Student: The target is a bacterial SnoaL-like domain-containing protein: MNTEQIAQRLVELCRQGEYEQAQVELYADDAVSIEPEGLPPEALGNVRGMDAIREKGRKFNEGIETMHGSSVSDPVVAGNWFSLSMRLDVTMKGRGRIDMSEICVYRVRDGKIVHEQFFYDVG

The starting antibody Fv is: VH: QVQLVQSGAEVKKPGSSVKVSCKASGYTLTEFSRSWVRQAPGQGLEYLGYINFRTGNTNYNEKFKGRVTITADKSTSTAYMELSSLRSEDTAVYYCARMYFHPLFPGVIDVWGQGTMVTVSS VL: DVVMTQSPLSLPVTLGQPASISCRSSQSLLYTKDDSVLNWFQQRPGQSPRRLIYKASNRLSGVPDRFSGSGSGTDFTLKISRVEAEDVGVYYCMQNVKEPLTFGQGTKLEIK

In silico complex, binder last:
């Protein structure tokens, strides 16, 4: 699949809530995951490899009390890169209900996602 | 580097109120919540509450709910804590601290202001 | 409220000797199956608190390796392998796994 096909497939799976399937189907085993600067060390920060990326996702899911909704934009594609925005309306353990918005940026190499990077406000 | 700079020391009479400011500098990407913690002379740390700068939402320690008001001015990256109906027991150093929330973790405090001494005496 | 109980509250130590501070929480601080979210802070005389340890056992950048944390669930320990003069101050454990955020009473470390 080319970059546009990967971007469309990722958006499709995310809109269905199939985040784990998107990782199985679309990610390279050595993909990297980059978080915003200035996060505390508790946040696991930047990780390499799909084992670490899956672990980060599992810990997020363990923190969810209630998923109220989500939305995912159409992708914006340029060369081997694409971006999208995502919004989550979720109740987290020990925190209450949060409304989280982020920009997600991805790089494609050899038909697989090799880089994901997230941009969001914390607080 | 992130720094939190607080307003100067204050001397207040019982029954009055005090408003302490806390300005953040050095932020490059995001605005973080500001929490407030006080320390009476020779005593431990006592949590007052926080404000989320992005939403304006506040959370107060029940012990202080009704006397403490925490506000924010996003344009100056400044949080304020106002404590009303002051008593001599409110004499303390008042600290602001950066608190931030991450989906994977409880809110954490990591960067502290220099503290503001508030003395309540007749 | 989650009650954080430190022991001892006063800890006189001979320079160069080890020190050990206990913190017990009234409720488990496990946030995930793997992580106990317990923080240790140091407050030197006349200074603001400084975070030393996060997630029970992890040192912050710039914290000397003579400091170590251990424990899980409800029982935690901060150790200093060889106390130096600069270590004088009050040490606090802290949790925010359940609101409101709470601190231990503090342990005052002094050189005797």
């Amino acid at each position: 699949m080319n970059t546009e096909q990967i971007a469309q497939r990722l958006v499709e799976l995310c809109r269905q809530g199939e985040y784990e399937q998107a990782q199985v189907e679309l990610y390279a085993d050595d993909a990297v995951s980059i978080e915003p600067e200035g996060l505390p060390p508790e946040a696991l920060g930047n990780v390499r490899g799909m084992d670490a990326i899956r672990e980060k996702g599992r810990k997020f899911n363990e923190g969810i009390e209630t998923m109220h909704g989500s939305s995912v934009s159409d992708p914006v594609v340029a060369g081997n890169w694409f971006s999208l925005s995502m919004r989550l309306d979720v109740t987290m353990k020990g925190r209450g209900r949060i409304d989280m918005s982020e920009i997600c940026v991805y790089r494609v190499r050899d038909g697989k996602i090799v880089h994901e990077q997230f941009f969001y406000d914390v607080g | 580097q992130v720094q939190l700079v607080q307003s100067g020391a204050e001397v207040k009479k019982p029954g009055s109120s005090v408003k302490v400011s806390c300005k953040a500098s050095g932020y490059t990407l995001t605005e973080f919540s500001r929490s407030w913690v006080r320390q009476a002379p020779g005593q431990g740390l006592e949590y007052l509450g926080y404000i989320n700068f992005r939403t304006g939402n506040t959370n107060y320690n029940e012990k202080f709910k009704g006397r403490v008001t925490i506000t924010a001015d996003k344009s100056t990256s400044t949080a304020y804590m106002e404590l009303s109906s002051l008593r001599s027991e409110d004499t303390a150093v008042y600290y602001c601290a950066r608190m931030y929330f991450h989906p994977l973790f409880p809110g954490v405090i990591d960067v502290w202001g220099q503290g503001t001494m508030v003395t309540v005496s007749s | 409220d989650v009650v954080m109980t430190q022991s001892p509250l006063s800890l006189p130590v001979t320079l160069g000797q080890p020190a050990s501070i206990s913190c017990r929480s009234s409720q488990s601080l496990l946030y995930t199956k793997d992580d106990s979210v317990l923080n240790w802070f140091q407050q030197r005389p006349g200074q603001s608190p400084r975070r030393l340890i996060y997630k029970a056992s992890n040192r912050l950048s710039g914290v000397p390796d003579r400091f170590s944390g251990s424990g899980s669930g409800t029982d935690f320990t901060l150790k200093i392998s060889r106390v130096e003069a600069e270590d004088v101050g009050v040490y606090y454990c802290m949790q925010n796994v359940k609101e409101p955020l709470t601190f231990g009473q503090g342990t005052k470390l002094e050189i005797k």

Tutor: All structures and binding effects here are predictions, with no experiment behind them.

Student: With heavy (HC) and light (LC) chains each numbered sequentially, the first trial is HC F105K with LC K55Y. What happens?

Tutor: HC Phe105 rests on target Glu42 and Ala43, while LC Lys55 touches Glu42 near the target's positive Lys59. Predicted binding is unchanged. The new lysine meets target Ala43 and Leu44, and the tyrosine keeps Glu42, apparently an even exchange. The start remains the working design.

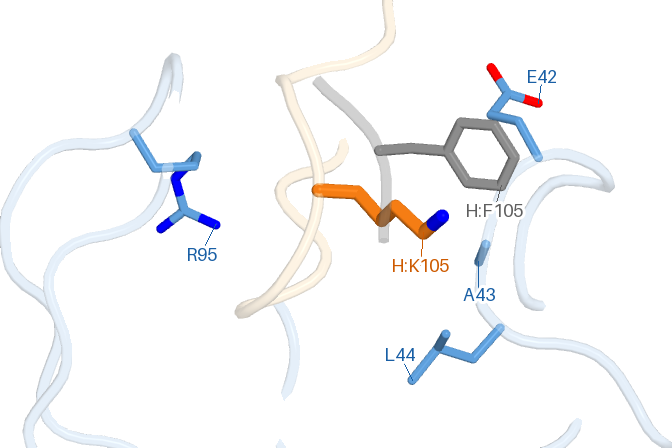
HC F105K, with the old side chain gray, the new one orange, and target Glu42, Ala43 and Leu44 blue. These views use one predicted model apiece and draw its polar contacts as dashes; the description keeps to bonds found in a majority of the models.

Student: What about HC H102M/F105A?

Tutor: Besides replacing that phenylalanine, this removes HC His102, which touches target Leu39 and Ala43 and hydrogen-bonds to Tyr120 and, through its backbone, Arg95. Binding is expected to stay level, so neither is kept. Methionine trades Leu39 and Tyr120 for target Pro40 and Val122, and alanine still reaches Glu42. Gains may offset losses.

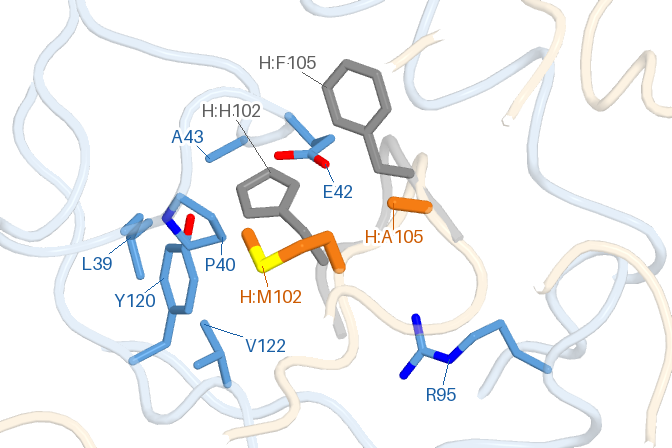
HC H102M/F105A beside target Pro40, Glu42, Ala43 and Tyr120.

Student: And HC R54M/V108Y?

Tutor: HC Arg54 lies against target Asp121, and HC Val108 against target Pro40. Predicted binding is about the same, and the working design stands. Methionine only grazes Asp121, while tyrosine lies on target Glu42, which seems to relocate contact without adding grip.

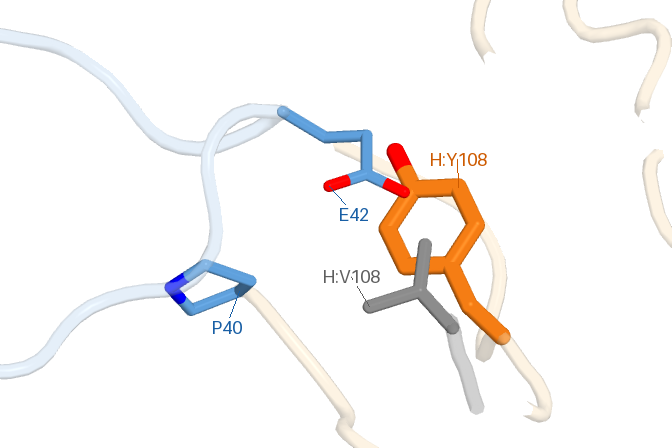
HC V108Y near target Pro40 and Glu42.

Student: How does HC P103E with LC Y54F fare?

Tutor: HC Pro103 contacts target Phe60 and Met100, and the framework's LC Tyr54 covers target Pro41 and Glu42. The pair is expected to be neutral and is dropped. Both replacements keep those partners, suggesting that the tyrosine's hydroxyl matters little.

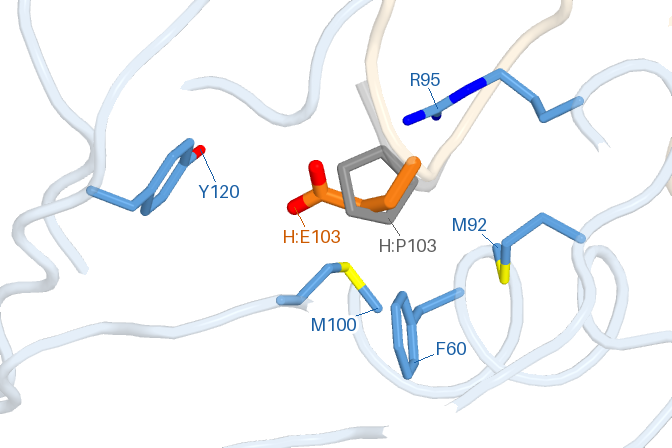
HC P103E with target Phe60 and Met100.

Student: What does HC F105W do alone?

Tutor: It enlarges the CDR-H3 ring on target Glu42 and Ala43. This is expected to help, and it enters the working design. Tryptophan itself keeps only Glu42, but LC Asp34 gains a salt bridge to target Arg58, and the backbone of LC Lys33 hydrogen-bonds to target Glu62. The bigger ring may act indirectly, by settling the neighboring light chain.

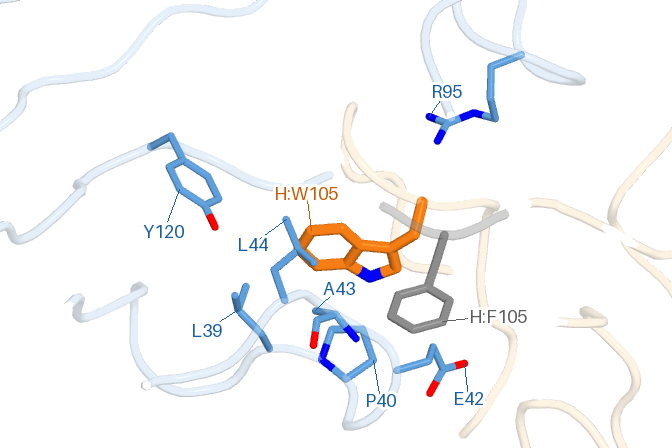
HC F105W alongside target Glu42, Ala43 and Leu44.

Student: Next is HC F101L/L104F. Where do those sit?

Tutor: Both are in CDR-H3. HC Phe101 touches target Arg95 and Gly123, and HC Leu104 now meets target Leu44, Phe60 and Met100. Predicted binding is improved, and both carry forward. Leucine gives up Arg95 but keeps a backbone hydrogen bond with Gly123. Phenylalanine spans target Phe60, Leu88, Met92 and Met100, plausibly filling that hydrophobic patch better, though this trial cannot divide the credit.

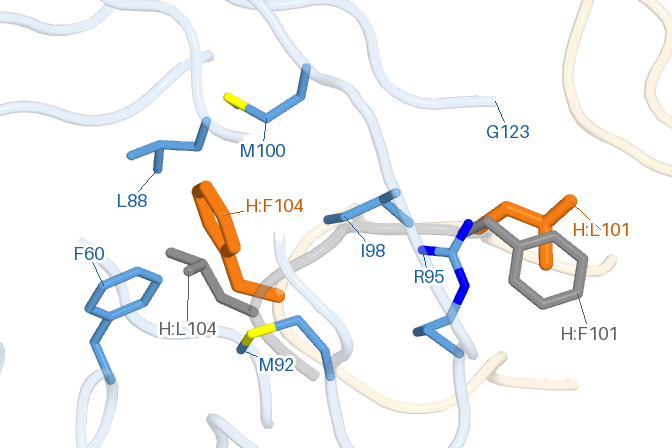
HC F101L/L104F among target Phe60, Leu88, Met92, Met100 and Gly123.

Student: What follows from HC F104L/G107P?

Tutor: HC Phe104 occupies that patch, while HC Gly107 just brushes target Gly94 and Arg95. This variant is expected to be a weaker binder and is set aside. Proline contacts Arg95, but leucine holds only Phe60, the binder shifts, and HC Leu101 loses target Gly123. The missing ring is a plausible cause.

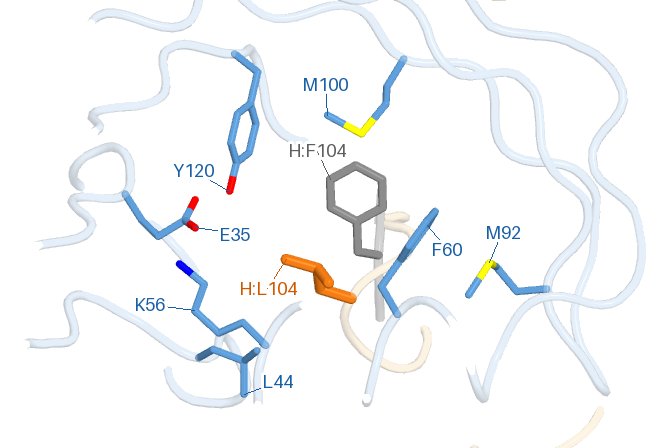
HC F104L facing target Phe60, Met92 and Met100.

Student: And HC R54W/L101F?

Tutor: Here HC Arg54 forms a salt bridge with target Asp121, and HC Leu101 sits against target Gly123. Predicted binding is reduced, so neither stays. Tryptophan touches Asp121 without pairing its charge, and phenylalanine regains target Arg95. Either the lost charge or the added bulk could be responsible.

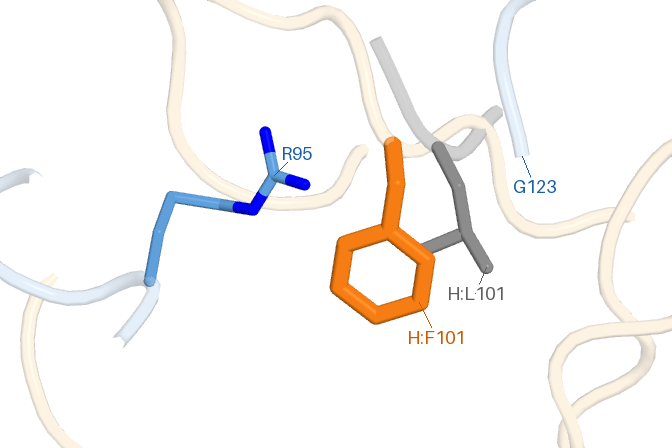
HC L101F next to target Arg95 and Gly123.

Student: What about HC P103V by itself?

Tutor: In the working design, the proline leans on target Met100 and Tyr120. The mutation is expected to hurt, so proline remains. Valine meets target Phe60, Ile98 and Met100 but leaves Tyr120, and HC Phe104 loses target Met92. Since glutamate seems tolerated in the starting loop, the trouble may be branching close to the backbone, which could disturb the adjacent phenylalanine.

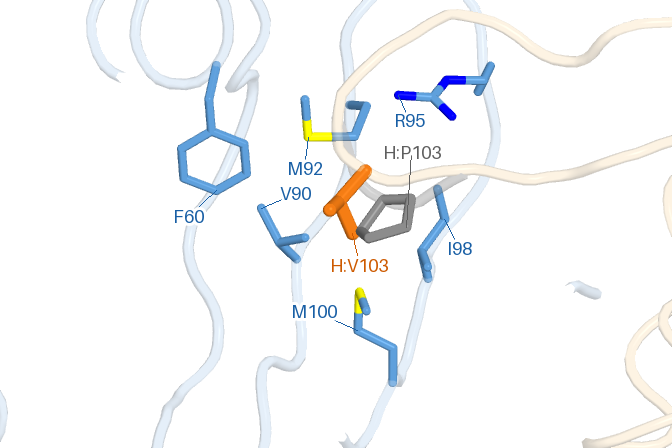
HC P103V near target Phe60, Ile98 and Met100, with the old binder overlaid on the new pose.

Student: How about HC H102L with LC L30D?

Tutor: HC His102 still touches target Leu39 and Ala43 and bonds to Tyr120, while LC Leu30 hardly reaches target Lys93. Predicted binding is stronger, and both join the working design. The new leucine nestles among target Pro40, Glu42, Ala43 and Val122, keeping the backbone bond to Arg95. The aspartate makes no lasting contact, so nonpolar packing by leucine seems the likelier contributor.

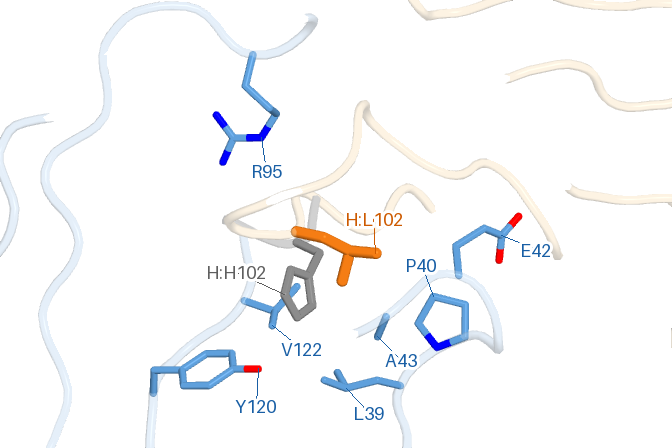
HC H102L amid target Pro40, Glu42, Ala43 and Val122.

Student: What happens with HC R54K/L102H?

Tutor: This replaces the arginine on target Asp121 and the leucine by target Pro40 and Val122. Predicted binding is weaker, and the pair is discarded. Lysine makes a salt bridge with Asp121, and histidine recovers its bond to target Tyr120. Those polar gains apparently cannot replace leucine's packing, although the lysine may share the blame.

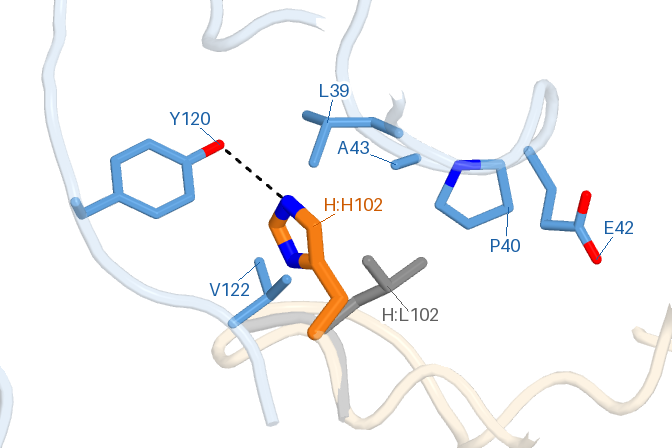
HC L102H with target Leu39, Pro40, Tyr120 and Val122.

Student: And HC L102H/P103I?

Tutor: The same leucine goes, along with the proline on target Met100 and Tyr120. This is expected to be a much weaker binder, so the working design holds. Histidine returns to Tyr120, while isoleucine, branched like valine, meets target Phe60, Ile98 and Met100. Two unfavorable changes side by side probably compound each other.

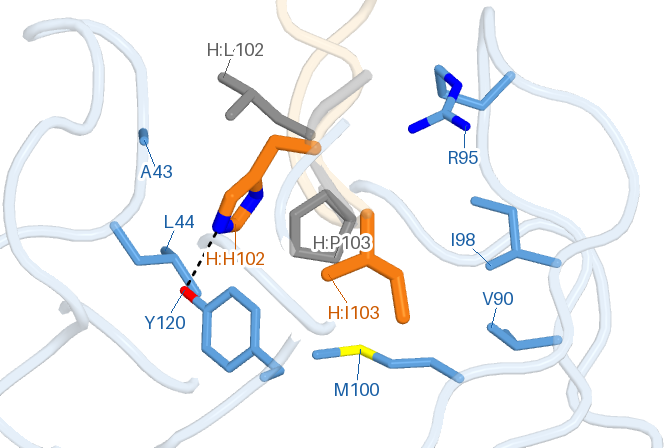
HC L102H/P103I beside target Ala43, Ile98, Met100 and Tyr120.

Student: What does HC F32H/L101Y give?

Tutor: HC Phe32, in CDR-H1, skims target Gly123, which HC Leu101 holds by its backbone. The pair is expected to hurt and is left out. Histidine stays peripheral, and tyrosine adds contact with target Arg95. Both trials that restore a ring at HC 101 lose ground, hinting that leucine fits better, but neither isolates it.

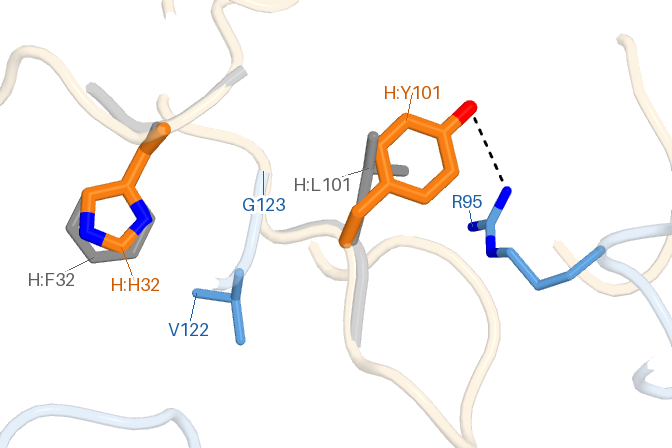
HC F32H/L101Y near target Arg95, Val122 and Gly123.

Student: How does HC G107P do with LC V97L?

Tutor: HC Gly107 has only glancing contact with target Arg95, as does LC Val97, in CDR-L3, with target Gly94. Predicted binding is improved, and both are adopted. Proline rests on Arg95, while leucine merely grazes target Lys93 and Gly94. Proline may stiffen CDR-H3 usefully when HC Phe104 is present, though its share is uncertain.

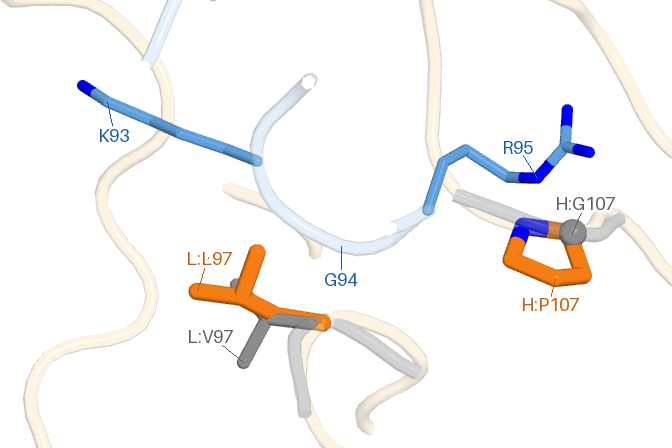
HC G107P and LC V97L by target Lys93, Gly94 and Arg95.

Student: And LC K33D?

Tutor: LC Lys33, in CDR-L1, sits near another positive charge, target Arg58. Predicted binding is unchanged, so lysine stays. Aspartate removes the repulsion but finds no stable partner, suggesting that this charge matters little.

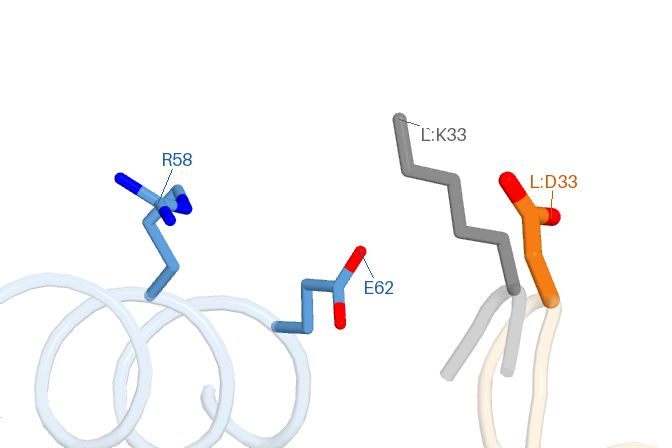
LC K33D with target Arg58 and Glu62.

Student: Which design comes out best overall?

Tutor: The one carrying HC F101L/H102L/L104F/F105W/G107P and LC L30D/V97L. Its interface is modeled with confidence, and its predicted binding is far stronger than the start's. Its sequence is: VH: QVQLVQSGAEVKKPGSSVKVSCKASGYTLTEFSRSWVRQAPGQGLEYLGYINFRTGNTNYNEKFKGRVTITADKSTSTAYMELSSLRSEDTAVYYCARMYLLPFWPPVIDVWGQGTMVTVSS VL: DVVMTQSPLSLPVTLGQPASISCRSSQSLDYTKDDSVLNWFQQRPGQSPRRLIYKASNRLSGVPDRFSGSGSGTDFTLKISRVEAEDVGVYYCMQNLKEPLTFGQGTKLEIK

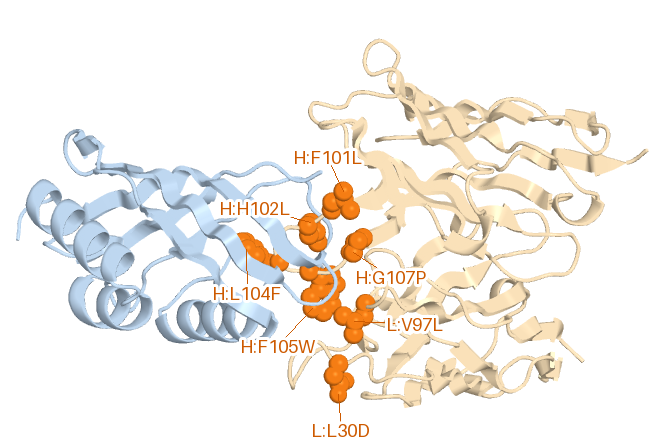
The final complex, with the target pale blue, the binder pale orange, and side chains that differ from the start as orange spheres.

Student: So what does this target want from a binder?

Tutor: The predictions favor a largely hydrophobic CDR-H3. On the HC, that means Leu101 bonding through its backbone to target Gly123, Leu102 against target Pro40 and Val122, and Pro103 on target Met100 and Tyr120. HC Phe104 covers the patch around target Phe60, HC Trp105 lies on target Glu42, and HC Pro107 meets target Arg95. Of these, only Trp105 and Pro103 are supported by single mutations.

Around that core, LC Asp34, Asp35 and Arg51 form salt bridges with target Arg58, Lys59 and Glu42, respectively. The predictions argue against valine or isoleucine at HC 103 and, less directly, against an aromatic ring at HC 101, histidine at HC 102, or shrinking HC 104 to leucine.